Target, a DUF3768 domain-containing protein from Alphaproteobacteria: MTNYKEQNTNILQSQIIVALNDRLRKYGVGGRIVMTQGIAALQQSVIHDIVQAIRSFNSFTEENDPHAEHDFGFVQIGQHSVFWKIDYYDESLSMHSPDKADPNVTVRVMTIMLADEY

Starting design, a 64-residue minibinder: MLDIEVRRDGDIIIYEIYDERTGDRYEIYYDENTGFASLWYINADGDLYAYFFDDGELLQEIRL

A model of the two together, with the target as the first chain:
Amino acid sequence: MTNYKEQNTNILQSQIIVALNDRLRKYGVGGRIVMTQGIAALQQSVIHDIVQAIRSFNSFTEENDPHAEHDFGFVQIGQHSVFWKIDYYDESLSMHSPDKADPNVTVRVMTIMLADEY
Amino acid sequence: MLDIEVRRDGDIIIYEIYDERTGDRYEIYYDENTGFASLWYINADGDLYAYFFDDGELLQEIRL
């Protein structure tokens, strides 16, 4: 058995996960988007700016994205500090996804929240 | 007058529509491989509506 085949499989899965996460964040396809009550209570122009900043977010670093999956980030809009995060559920929404690289068995959910709600 | 631009990002077709008369904007994202789509409507007042589809069936609506 070769470490090479296992390592290549992990690299391909990571690339698939990033692509699926980026599609949901940038384009709203392949998952669900939810907002906390704190976000939903903001003025609509602020919510719009938050959403557009998340969709255009590209400031992933080794420090803030250590697994290189593009599943978490921070944006600042005026005085509002906002986190966004993608979680992976099974089809019943009751447990973690059995395989987050497989969209056929995964429900992706992106949650947008105030930093003090995290 | 509607300003309409169409572009692609891989399997995703992107329609960007701006109504110069009202300031309304529409963004449509269509995944050719899966049939998922989203429609983002941003009116001139700053209201944002998002609609999410699977093979033309509405799955979710979010008013922001």

The binder laid its β-strands across a site built from the target's helices (including Y27, H48, V51 and R55), a glycine-rich loop (G28 to G31) and a strand (R32 to M35). Each step mutated the working design, meaning the best one so far. All structures and binding effects here were computed, and confirming them would take experiments.

## Step 1: positions 9 and 27

The binder was mutated from D to G at position 9 and E to V at position 27. D9 had formed a salt bridge with target K26 and both packed against and hydrogen-bonded to target Y27, while E27 had paired with target R55. Predicted binding was weaker, and the variant could not be placed reliably. Losing two charge pairs was a plausible cause.

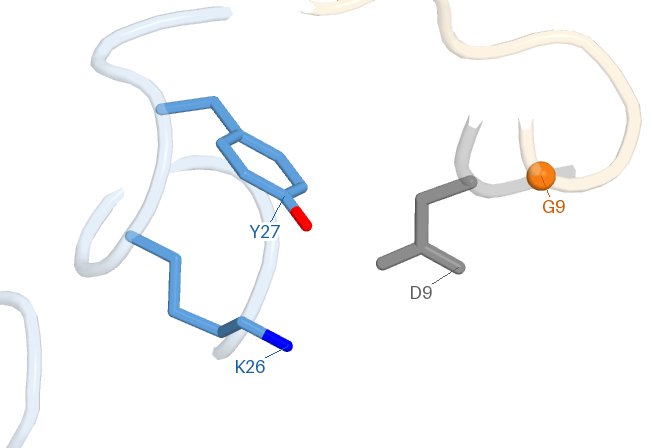
D to G at position 9, overlaid on the earlier pose near target K26 and Y27, with the old side chain gray, the new orange and target residues blue. Dashes in these pictures mark polar contacts in a single prediction; some don't hold up in repeat predictions, and the text doesn't count them.

## Step 2: position 52

Next came F to L at position 52, where the ring had rested on target G28 and I33. Computed binding went up, and L52 joined the working design. Leucine kept both contacts, and binder Q60 gained packing against target R32. A smaller hydrophobic side chain may have let the neighboring strands settle closer.

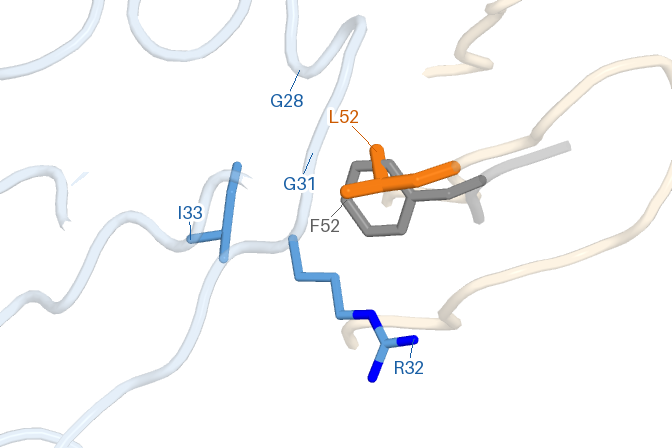
F to L at position 52, beside target G28, R32 and I33.

## Step 3: positions 38 and 60

S to F at position 38 was paired with Q to W at position 60. S38 had hydrogen-bonded to the backbone of target Y27, and Q60 to that of target I33 while leaning on R32. The pair was predicted to weaken binding greatly. No dependable pose emerged, but two large rings could have crowded places suited to polar contacts with the backbone.

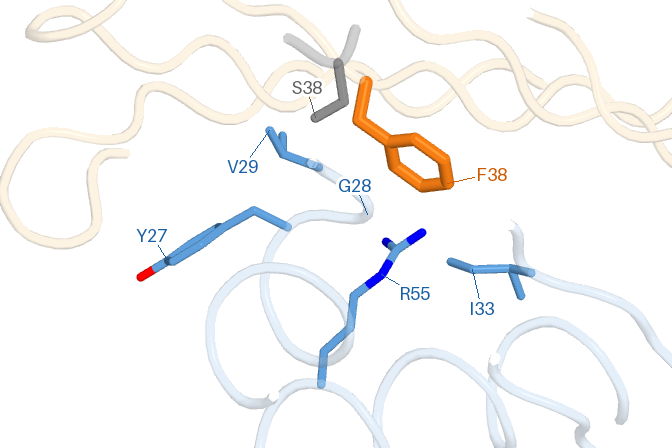
S to F at position 38, among target Y27, G28 and V29.

## Step 4: positions 31 and 40

The mutations were D to Y at position 31 and W to D at position 40. D31 had made a salt bridge with target R23. W40 had touched target Y27, I33, V51 and R55 and hydrogen-bonded to the Y27 backbone. Computed binding fell sharply, leaving the pose uncertain. Aspartate probably could not replace the broad indole surface, though the lost charge at 31 may also have mattered.

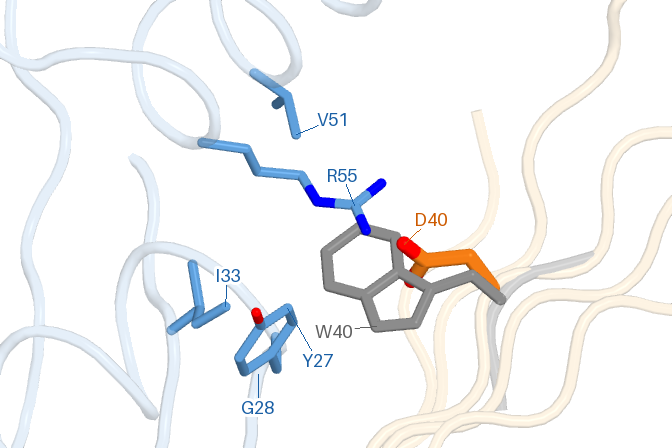
W to D at position 40, overlaid on the earlier pose near target Y27, V51 and R55.

## Step 5: positions 38, 40 and 60

This step combined S to R at position 38, W to G at position 40 and Q to T at position 60. All three original residues had hydrogen-bonded to the target backbone, at Y27 or I33. By the model, the variant was far less likely to bind. It had no trustworthy pose, so the loss of those bonds and of tryptophan's packing was only a likely explanation.

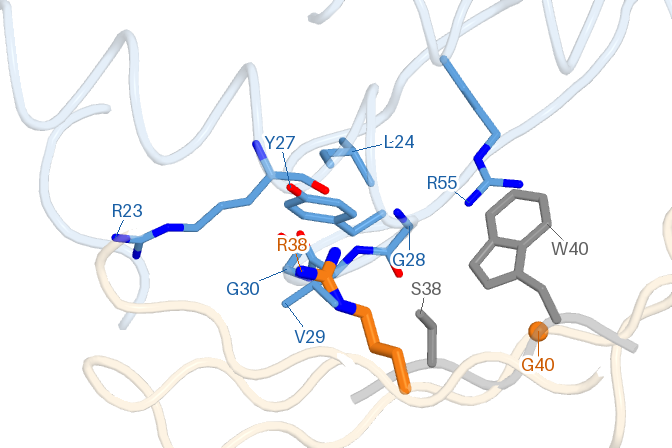
S to R at position 38 and W to G at position 40, overlaid on the earlier pose near target Y27, G28 and R55.

## Step 6: positions 9, 52 and 62

D to S at position 9 came with L to S at position 52 and I to Y at position 62. On the target, D9 had engaged K26 and Y27, L52 had covered G28 and I33, and I62 had also met I33. Predicted binding was much weaker, with no clear placement. Disturbing both hydrophobic partners of target I33 may have contributed.

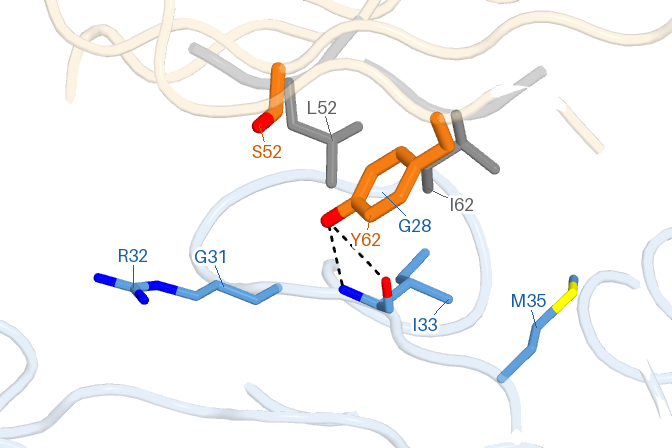
L to S at position 52 and I to Y at position 62, around target G28, I33 and M35.

## Step 7: positions 42, 46 and 48

Three mutations arrived together: I to T at position 42, G to Y at position 46 and L to T at position 48. In the working design, only L48 had held a steady contact, with target H48. The set was expected to enhance affinity and was carried forward. Binder Y46 and T48 merely grazed that histidine, and T42 made no lasting contact, so the contacts did not explain the gain. Threonine's preference for β-strands might have helped.

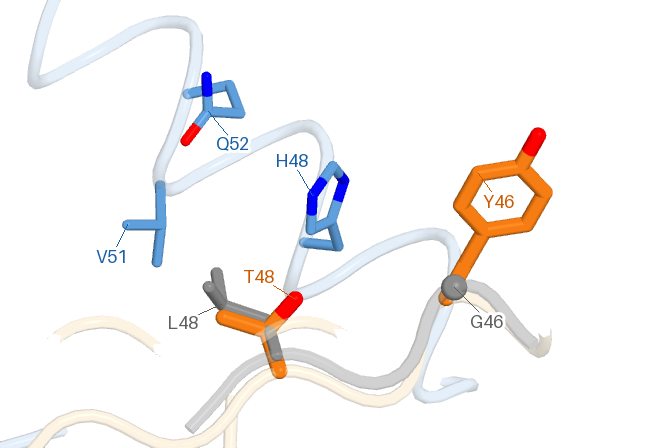
L to T at position 48 and G to Y at position 46, near target H48, V51 and Q52.

## Step 8: position 31

D to F at position 31 replaced the salt-bridge partner of target R23. Computed binding went down. The ring packed against target L20, R23 and V29, but touching more residues apparently did not repay the lost charge pair.

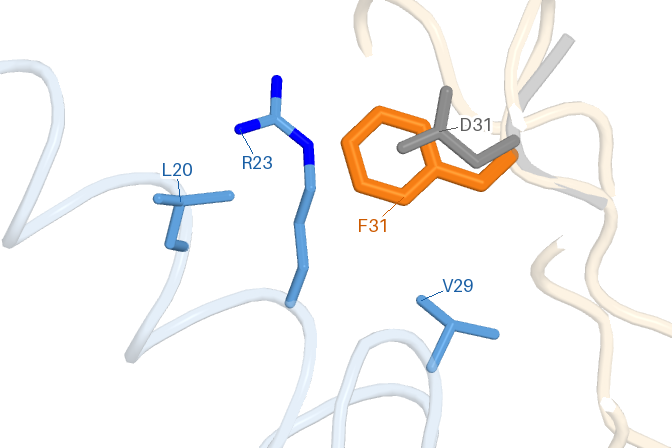
D to F at position 31, with target L20, R23 and V29.

## Step 9: positions 12, 31 and 62

The binder received I to Y at position 12, D to Q at position 31 and I to L at position 62. I12 had lain against target R23 and Y27, D31 had paired with R23, and I62 had touched target I33. Together they were expected to reduce affinity substantially. Y12 met target R23 and V29 and L62 retained I33, but Q31 found no steady partner. Binder D9 switched its salt bridge from target K26 to R23, and binder Y46 settled on target H48. As in step 8, removing the acid at 31 was a plausible cost.

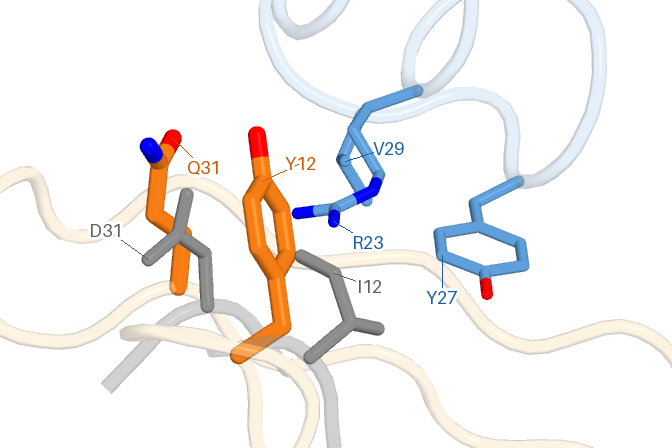
I to Y at position 12 and D to Q at position 31, near target R23, Y27 and V29.

## Step 10: position 29

Y to I at position 29 changed a residue that had packed against target Y27 and hydrogen-bonded to target R55. The mutation was predicted to weaken binding. Isoleucine preserved the packing but lacked the hydrogen bond, suggesting that tyrosine's reach and hydroxyl were useful.

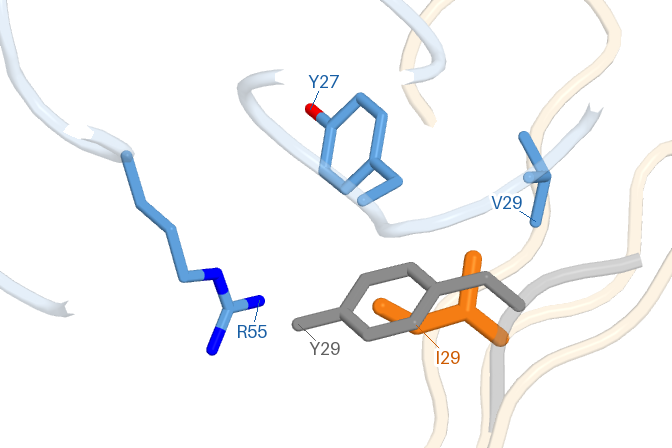
Y to I at position 29, with target Y27, V29 and R55.

## Step 11: positions 12 and 35

I to L at position 12 was tried with G to K at position 35. I12 had contacted target R23 and Y27, whereas G35 had no regular partner. Predicted binding was stronger, and both mutations entered the working design. L12 lay on target Y27 and V29, K35 made no steady contact, and binder T34 reached target P103. Meanwhile, binder D9 lost its contacts with target K26 and Y27. A small reseating may have helped, but neither mutation could be credited alone.

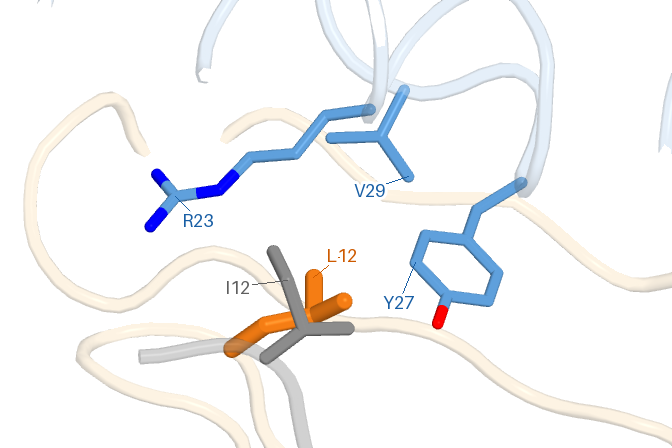
I to L at position 12, beside target R23, Y27 and V29.

## Step 12: positions 36 and 52

This step made F to Q at position 36 and L to Q at position 52. F36 had covered target V29 and G30, and L52 target G28 and I33. Computed binding dropped steeply. Both glutamines hydrogen-bonded to the target backbone, Q36 at G30 and Q52 at G28, G31 and I33, but packing elsewhere on target V29, V51 and P103 was lost. Burying an amide costs it its bonds to water, so the new bonds probably could not offset the missing hydrophobic cover.

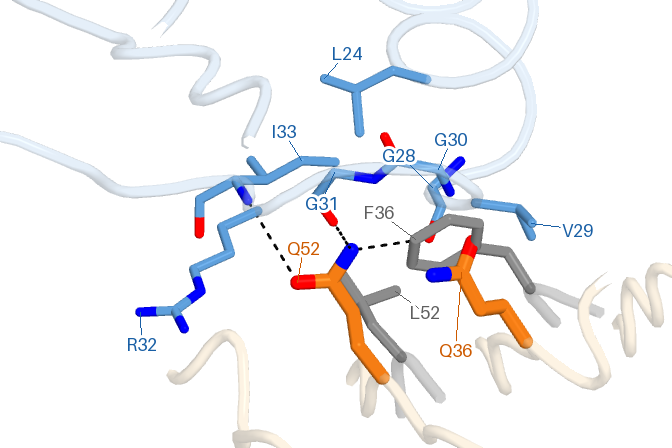
L to Q at position 52 and F to Q at position 36, along target G28 to I33.

## Step 13: positions 27 and 40

E to V at position 27 accompanied W to F at position 40. E27 had paired with target R55, and W40 had spanned target Y27, V51 and R55 while bonding to the Y27 backbone. The model made this variant much less likely to bind and gave it no reliable pose. Although aromatic, phenylalanine lacks the indole NH, a loss that may have compounded the missing salt bridge.

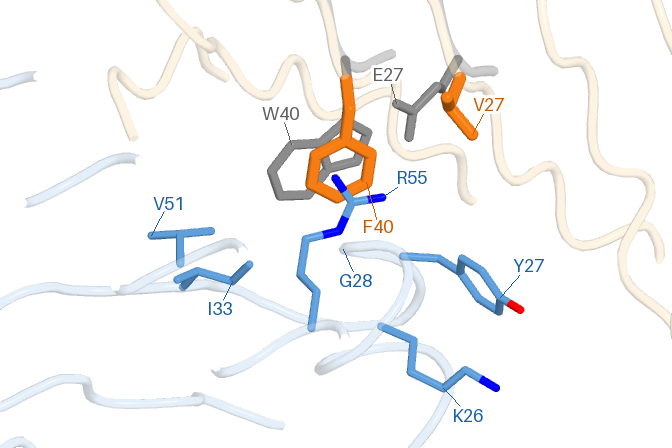
W to F at position 40 and E to V at position 27, overlaid on the earlier pose near target Y27, V51 and R55.

## Step 14: position 59

L to Q at position 59 altered a residue that had met target R32 through packing and a backbone hydrogen bond. Predicted binding was about the same, and L59 stayed. Q59 held no steady contact, which suggested that those interactions contributed little.

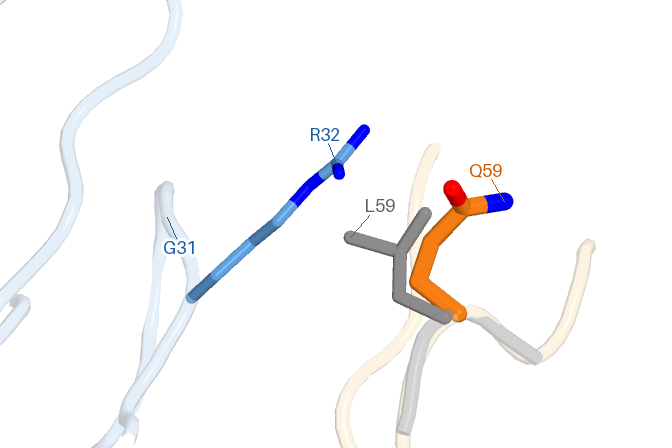
L to Q at position 59, near target G31 and R32.

## Step 15: position 11

In a binder loop, D to Y at position 11 replaced a residue that had only brushed target R23. Computed binding was essentially unchanged, so the working design kept D11. The tyrosine found no consistent partner, as might be expected at the rim of an interface.

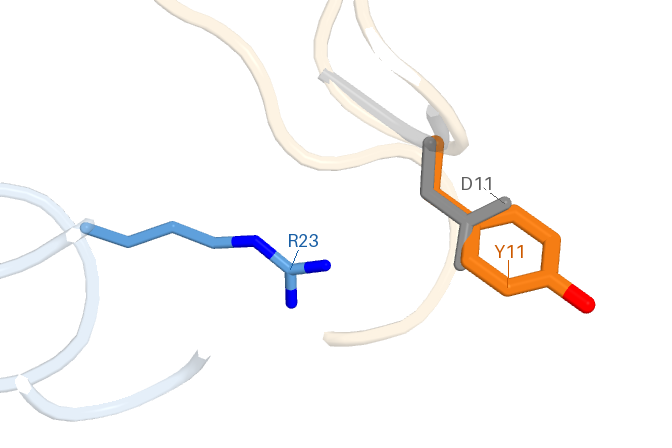
D to Y at position 11, with target R23.

## Step 16: positions 36, 52 and 62

F to Q at position 36 and L to Q at position 52 returned, now with I to T at position 62. F36 and L52 had covered target G28 to G30 and I33, while I62 had lightly touched target I33 and M35. Predicted binding was far weaker. Q52 bonded to the target backbone at G28 and G31, but Q36 only skimmed the loop and T62 hardly reached I33. Despite some contacts gained elsewhere, polar side chains again seemed poor substitutes here.

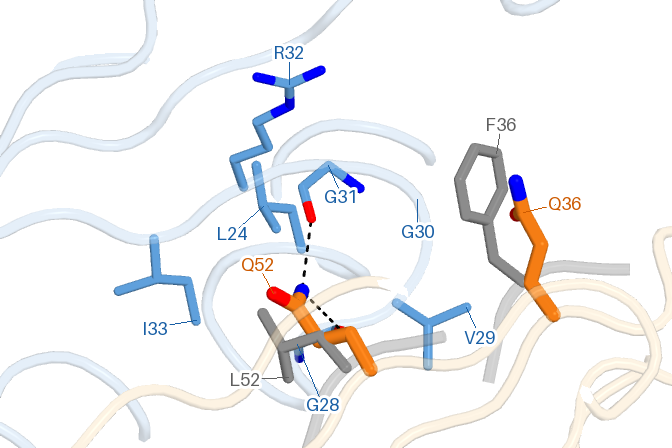
L to Q at position 52 and F to Q at position 36, facing target L24 and G28 to I33.

## Step 17: positions 31 and 52

D to F at position 31 was combined with L to Q at position 52. D31 had paired with target R23, and L52 had sat on target G28 and I33. The combination was expected to reduce affinity severely, and its pose was unresolved. The drop exceeded that for F31 alone in step 8, hinting at an added cost from Q52, although the working design had since changed.

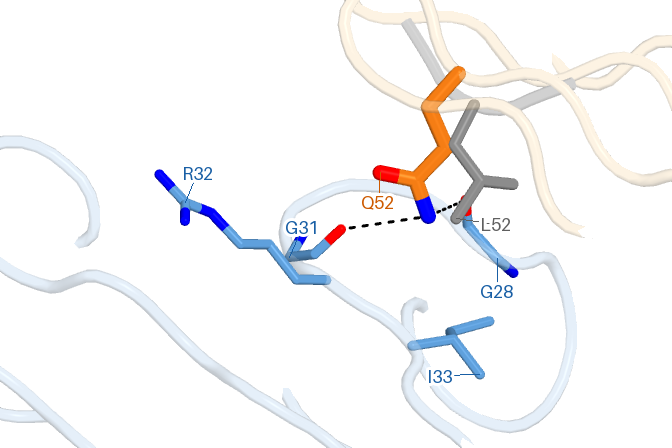
L to Q at position 52, near target G28, G31 and I33.

## Step 18: position 60

Q to F at position 60 replaced a residue that had leaned on target R32 and hydrogen-bonded to the backbone of target I33. Computed binding went down by a wide margin. F60 packed against target R32 and V34 without that bond, and packing elsewhere shifted. The hydrogen bond probably mattered more than added bulk, consistent with steps 3 and 5.

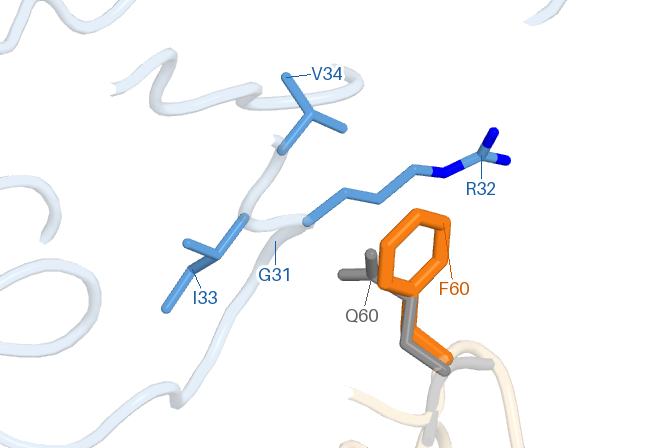
Q to F at position 60, beside target R32, I33 and V34.

## What the predictions favored

The best design overall was the one from step 11: MLDIEVRRDGDLIIYEIYDERTGDRYEIYYDENTKFASLWYTNADYDTYAYLFDDGELLQEIRL

It carried L12, K35, T42, Y46, T48 and L52. Its predicted binding was far stronger than that of the starting design, and its interface was modelled with confidence.

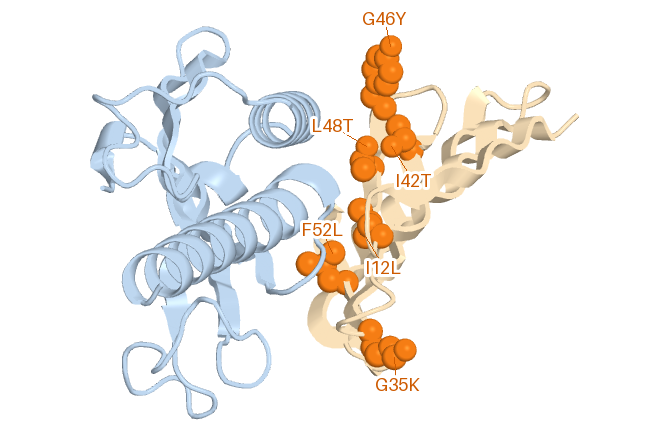
The final complex, with the target pale blue, the binder pale orange and side chains that differ from the start as orange spheres.

The predictions favored hydrophobic cover over the target's Y27, glycine-rich loop and I33, supplied by binder L12, F36 and L52, with leucine preferred to phenylalanine at 52. Around it they favored specific polar partners: an acid at 31 for target R23, tyrosine at 29 for target R55, and glutamine at 60 for the backbone of target I33. Binder W40 and the small S38, both bonded to the target Y27 backbone, and E27, paired with target R55, also appeared worth keeping, though they were only mutated alongside other positions.

Binder positions 11 and 59 each tolerated the one mutation tried. By the model, the changes to avoid were polar side chains at 36 and 52, bulky ones at 38, anything smaller than tryptophan at 40, and trading the salt bridge at 31 or the hydrogen bond at 60 for an aromatic ring.